Designing a minibinder for a pyridoxamine 5'-phosphate oxidase domain protein

The target is a pyridoxamine 5'-phosphate oxidase N-terminal domain-containing protein from Microbacteriaceae.

Target sequence: MSASPPAPSPEPPAPFDFDPANPVHARALARLGTEEVAWLGTIDRHGFPHAVPVWFLWEGDTIQVLVQPGSVKTRNVRRDPKVLVHFETDAEGEDVTVFQGLAELSEESAAEWIERLREPYLAKYRAGLERLGWSLDRMTGDYSTVLRVRPTKLIGW

Starting binder: MIDEKLPKEEARKLQLKLFKEYIDTKDPERKEELKRQAQRFFRNFRKYHGPDKYMSQLTAFVL

The two are predicted to dock like this:
């Protein structure tokens, strides 16, 4: 048996591998598709947690968020990629879905991003955008950076 | 006046109005002030009423 773990690898942690036969994983995947708001936790410049609600899409293997280039969450992710993404529990504190993950800022602009993802984004958020009187062009002009979170661990029940 | 003490439904409507003003304002200083107002209102709402999915959805872009 090995007495010590190997030195830290230069490779990033592996993406979380969802098993659809696992009920907790299946629930988490369903919530990634249906939940409109997630909490994004980031690490601020003093090492304290910072958490805010976000709109998001689950696309491929990442949670993707439109952000302002100068926002607190954006600056935090540039400094430290470790993040937390979670949904609300039910009223009894059950139905828990929490992802640990690694965030990065995409080289793809929000304008390029929305050209690819317009239809799934509108499928999820059309009603909200209409209530706000806000077009996708204005939104992506202001929220012009794409933040991507690759889940690496799921904590749920 | 104590906006955070409003009933939930009225407080939600007020936050929506504040956010619409935020997205329509072009003056950067006024826009930043509206952002700070929305953040403060959200925090005070949560203190008085607790968690609320609608308020989190409305406030997501100004936090």

Every structure and binding effect here is a computed estimate, not a measurement.

The predicted effect of Gln57Leu/Phe61Ser on binding, judged against the starting binder, is a reduction. Originally, binder Gln57 hydrogen-bonds to target Glu36, while binder Phe61 nestles among target Trp55, Trp134, Met139 and Tyr143. The variant cannot be placed reliably. Serine probably leaves that hydrophobic pocket unfilled, though the replacements are not tested separately. The starting binder remains the current lead.

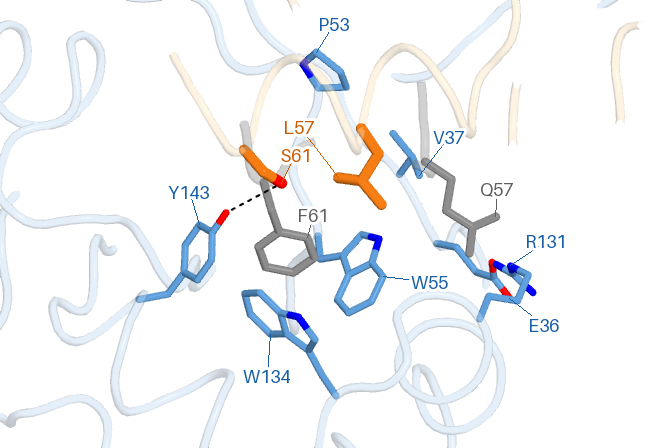
Gln57Leu/Phe61Ser near target Glu36, Trp55 and Trp134, with old side chains gray, new ones orange and target residues blue. Each close-up shows one of several predicted models, with close polar atoms joined by dashes; the description keeps to bonds found in a majority of the models.

The binder is changed by Leu16Val/Lys20Gly/Leu63Val, with no net effect predicted. Val63 covers target Val52 and Pro53 as leucine did, and Val16 moves against target Leu132, but Gly20 loses lysine's hydrogen bond to the target Arg131 backbone. The binder shifts, gains and losses apparently cancel, and the variant is not kept.

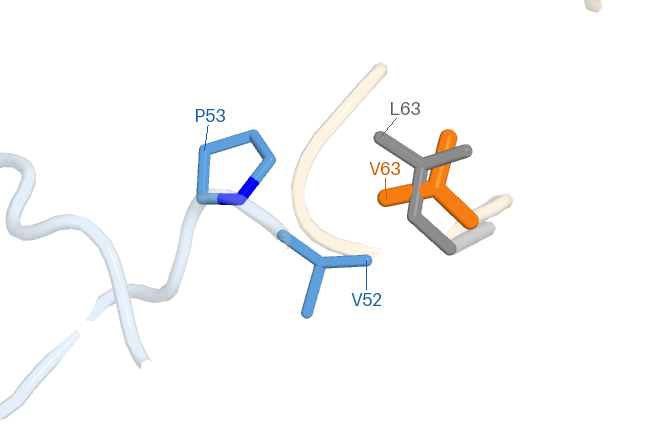
Leu63Val beside target Val52 and Pro53.

Upon Lys35Thr/Gln57Asn/Phe61Ile, the complex is expected to form less readily. No dependable binding mode emerges. The shorter side chains may fail to reach target Gln68 and Glu36, the hydrogen-bond partners of Lys35 and Gln57, and isoleucine lacks Phe61's flat ring.

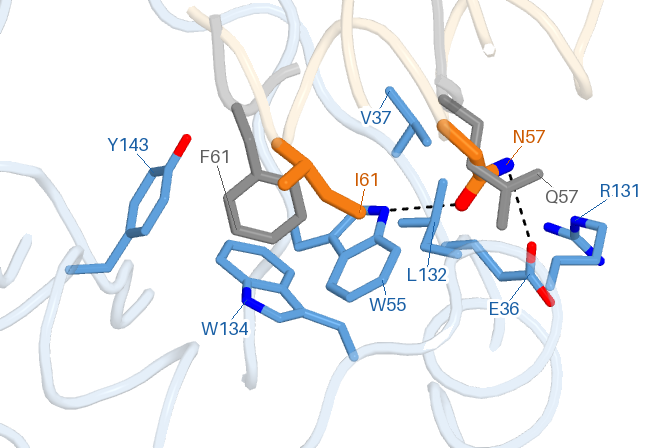
Gln57Asn/Phe61Ile with target Glu36, Trp55, Trp134 and Tyr143.

The modelled effect of Arg46Gln/Gln57Asn/Phe61Tyr is weaker binding, again with an uncertain placement. Binder Arg46 had rested on target Trp39, a face well suited to arginine's flat, charged group. Tyrosine keeps a ring at position 61 but adds a hydroxyl that the pocket may not accommodate. Any of the replacements could be responsible.

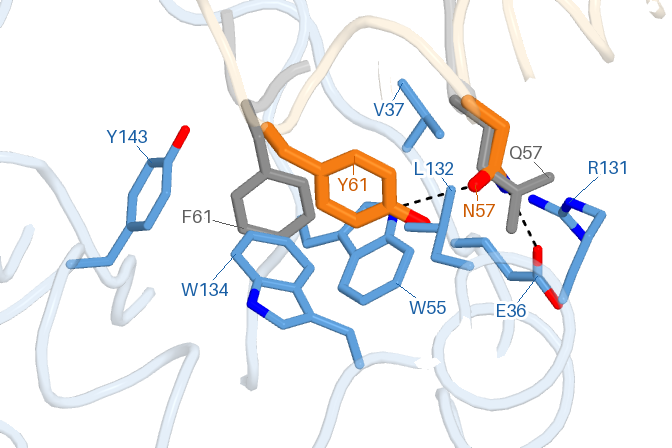
Gln57Asn/Phe61Tyr with target Val37, Trp55, Trp134 and Tyr143.

From Tyr22Lys/Phe42Tyr/Ser56Pro, the prediction is impaired binding. In the current lead, Tyr22 hydrogen-bonds to target Gln68 and Phe42 leans on target Trp39. The variant's position is too uncertain to compare contacts, but proline could distort the binder's third helix, which supplies much of the interface.

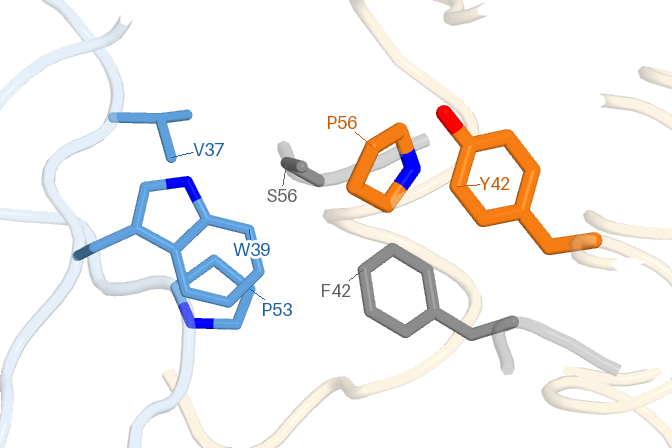
Phe42Tyr/Ser56Pro near target Val37, Trp39 and Pro53.

With Phe19Trp/Ala60Arg, the complex is predicted to form less readily. Binder Phe19 had fitted against target Leu132 and Trp134, and Ala60 against target Pro53 and Val54. Both replacements add bulk at close nonpolar contacts, so crowding may explain why no convincing arrangement is found.

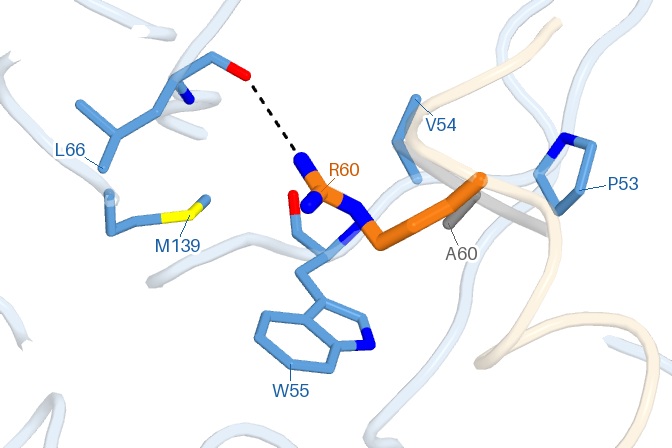
Ala60Arg beside target Pro53, Val54 and Trp55.

The computed effect of Asp24Trp is a reduction in binding. Binder Asp24 had formed a salt bridge with target Arg138, and this lone replacement leaves the docking unresolved. A bulky indole is presumably a poor substitute for a small side chain that accepts hydrogen bonds from arginine.

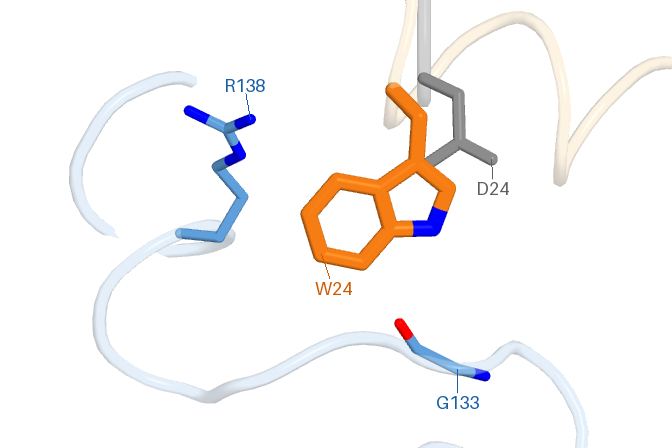
Asp24Trp near target Gly133 and Arg138.

The binder next receives Arg12Tyr/Ser56Asp/Leu63Asp, and enhanced binding is predicted. Asp63 trades leucine's nonpolar contacts with target Val52 and Pro53 for a salt bridge to target Lys73. Asp56 settles against target Val37, although near the like-charged Glu88, and Tyr12 makes no lasting contact. The salt bridge is a plausible but unproven source of the gain. This variant becomes the current lead.

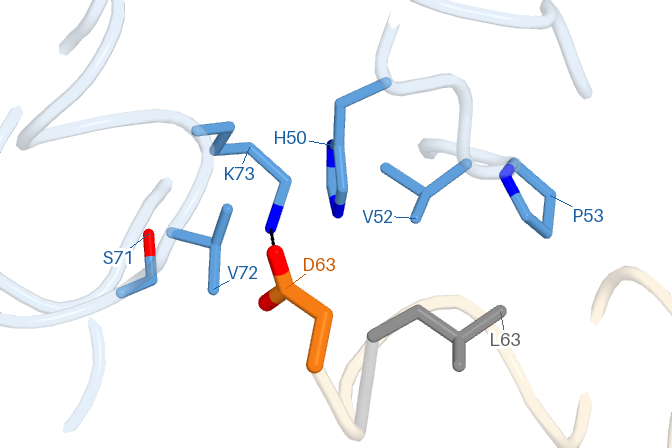
Leu63Asp with target Val52, Pro53 and Lys73.

Upon Tyr54Glu, the complex is expected to form more readily. Tyrosine simply lay against target Arg131, whereas glutamate keeps that contact and adds a salt bridge. With nothing else replaced, charge pairing is the likely explanation, and Glu54 joins the current lead.

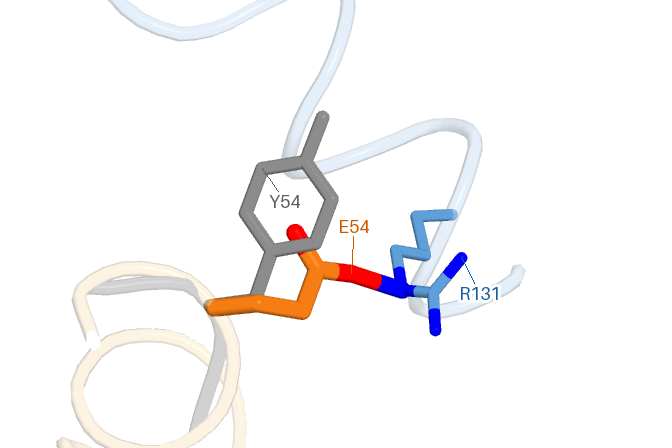
Tyr54Glu beside target Arg131.

Judged against this new lead, Glu54Asp/Phe61His reduces predicted binding. Asp54 preserves the salt bridge to target Arg131. His61 still meets target Trp55, Met139 and Tyr143 but loses Trp134, suggesting that a smaller, more polar ring fills the pocket less well. The shorter acid may also contribute.

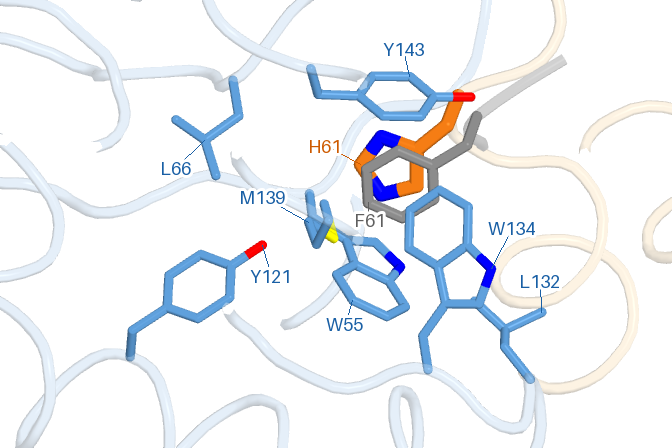
Phe61His among target Trp55, Trp134, Met139 and Tyr143.

Leu16Tyr alters the binder's first helix, and what follows in the prediction is severe impairment. Tyrosine touches target Leu132 just as leucine did, but elsewhere binder Phe42 leaves target Pro53 and binder Gln57 leaves target Val37. The larger ring may disturb how the helices sit, though the contacts hardly explain so large a loss.

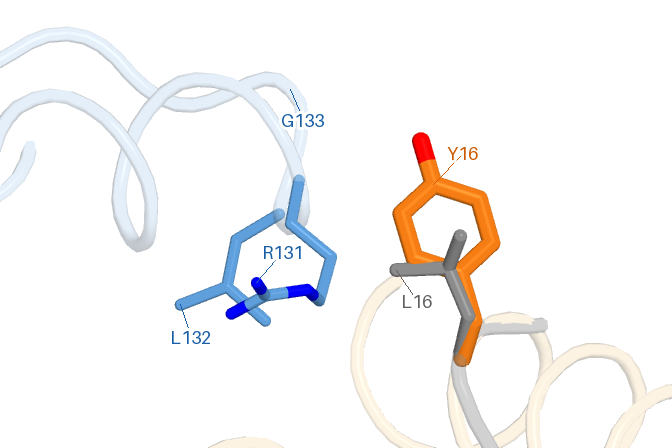
Leu16Tyr near target Arg131, Leu132 and Gly133.

With Phe42Val/Asp56Asn, the modelled complex forms less readily. Asn56 replaces a like-charge approach to target Glu88 with a hydrogen bond, but Val42 no longer reaches target Trp39 or Pro53. Binder Arg46 also loses its salt bridge to Glu88. These losses seem to outweigh the relief from repulsion.

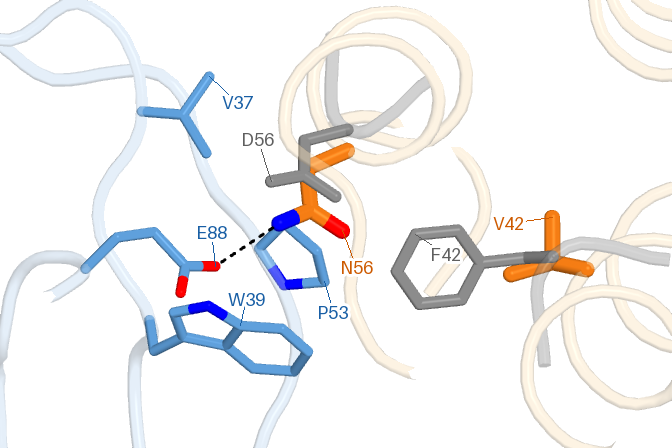
Phe42Val/Asp56Asn with target Trp39, Pro53 and Glu88.

The predicted effect of Lys20His/Ile23Met/Glu32Arg is weaker binding. His20 gains a hydrogen bond to the target Leu132 backbone, Met23 extends beyond target Trp134 to Asp142 and Tyr143, and Arg32 stays clear of the interface. Meanwhile binder Phe61 loses Trp134, so methionine may be intruding on its pocket. Added contacts need not mean a better fit.

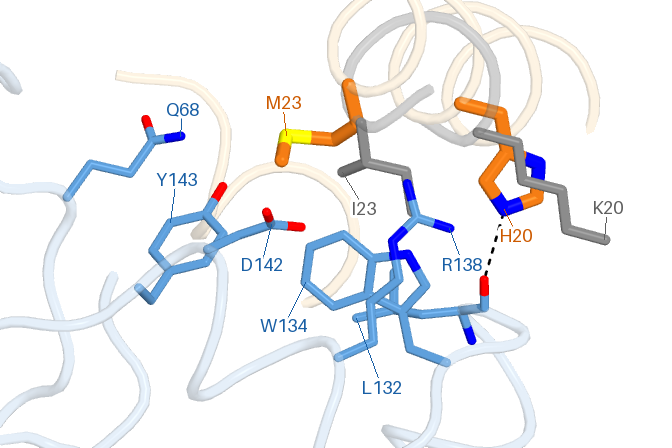
Lys20His/Ile23Met near target Leu132, Trp134, Asp142 and Tyr143.

When the binder is changed by Asp24Asn/Gln57Leu, enhanced binding is predicted. Asn24 holds target Arg138 through a hydrogen bond in place of the salt bridge. Leu57 gives up glutamine's hydrogen bond to target Glu36 and lies against target Val37 and Trp55, a surface that plausibly suits a nonpolar side chain. Both enter the current lead, which casts more suspicion on Phe61Ser in the first variant.

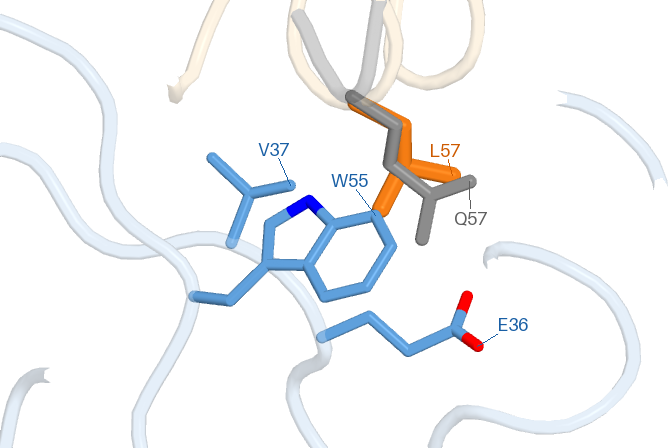
Gln57Leu with target Glu36, Val37 and Trp55.

Upon Gln15His/Lys20His/Thr59Tyr, the complex is computed to form more readily. Where lysine only grazed target Leu132, His20 hydrogen-bonds to its backbone and touches target Gly133. Tyr59 reaches target Pro53, as threonine did not, and proline rings pair well with aromatics. His15 has no persistent partner. All are carried forward, though His20 has also appeared in a losing variant and cannot take the credit alone.

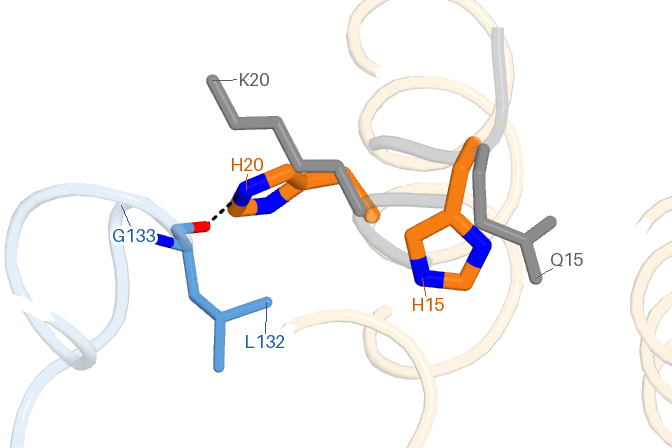
Gln15His/Lys20His, with target Leu132 and Gly133 shown.

The expected effect of Phe19Asn/Asp56Glu/Tyr59Leu on binding is a large reduction, and the binder finds no reliable position. Asn19 removes the ring that met target Leu132 and Trp134, Leu59 removes the one on target Pro53, and Glu56 could bring negative charge closer to target Glu88. Their shares of the loss are unknown.

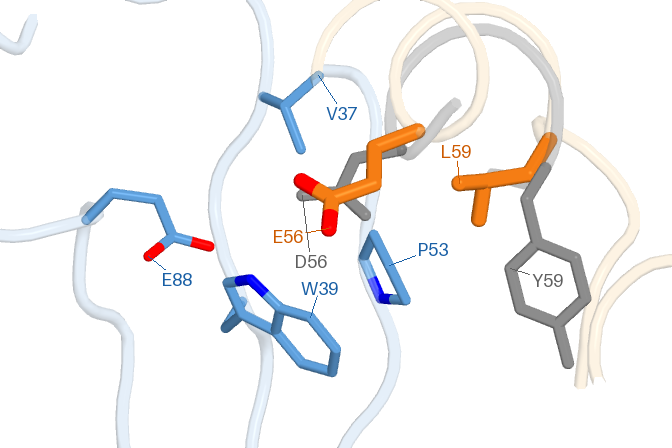
Asp56Glu/Tyr59Leu near target Val37, Pro53 and Glu88.

From Tyr12Met/Arg46Ile/Glu54Arg, a steep loss of binding is predicted. Ile46 abandons both target Trp39 and the salt bridge to target Glu88. Arg54 loses its hold on target Arg131, probably through repulsion, and Met12 makes no stable contact. The whole binder shifts, and its Leu16, His20 and Phe42 lose contacts too.

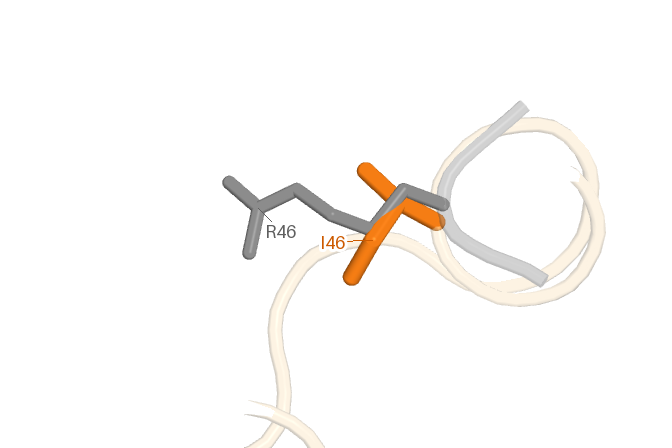
Arg46Ile, with the old binder laid onto the new pose and no target residue close enough to draw.

With Phe19Leu/Arg46Ser/Val62Ala, the modelled complex forms far less readily. Leu19 retains target Leu132 but trades nonpolar contact with target Trp134 for a backbone hydrogen bond. Ser46 reaches neither target Trp39 nor Glu88. Ala62 newly touches target Val52, evidently too little to compensate.

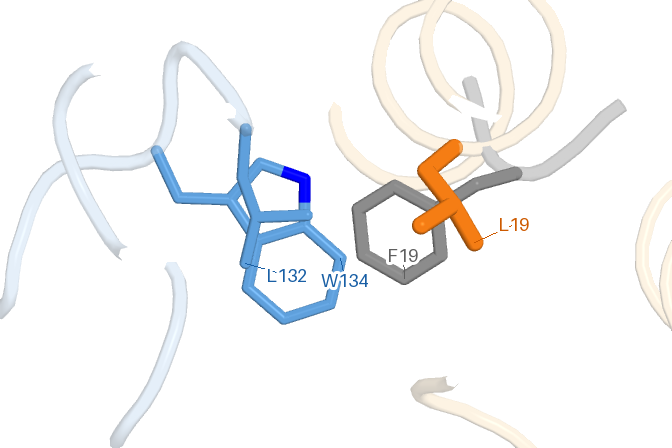
Phe19Leu beside target Leu132 and Trp134.

The best design is therefore the current lead, carrying Arg12Tyr/Gln15His/Lys20His/Asp24Asn/Tyr54Glu/Ser56Asp/Gln57Leu/Thr59Tyr/Leu63Asp. It is predicted to bind far better than the starting binder, with a confidently modelled interface.

Final binder: MIDEKLPKEEAYKLHLKLFHEYINTKDPERKEELKRQAQRFFRNFRKYHGPDKEMDLLYAFVD

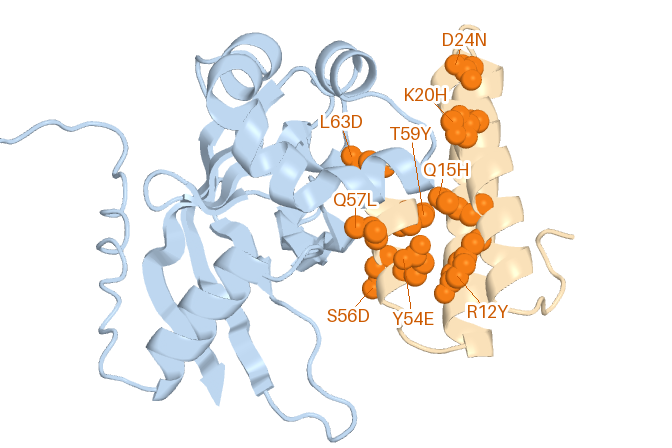
The final complex, with the target pale blue, the binder pale orange and side chains that differ from the start as orange spheres.

The predictions favor a hydrophobic core of binder Phe61 among target Trp55, Trp134, Met139 and Tyr143, Phe19 against target Leu132 and Trp134, and Phe42 and Arg46 on target Trp39. Every variant replacing one of these fares worse, though always with other replacements present. The favored design supports them with binder Leu16, Ile23, Leu57 and a small Ala60, and lays Tyr59 on target Pro53.

Around this core, the predictions favor complementary polar groups: binder Glu54 for target Arg131, Asp63 for Lys73, Arg46 for Glu88, Asn24 for Arg138 and His20 for the Leu132 backbone. Of the gains, only Glu54 is shown in isolation. The clearest things to avoid are bulky aromatics at binder positions 16 and 24. Less directly, the predictions argue against smaller or more polar residues in place of the core phenylalanines, and against a positive charge facing target Arg131.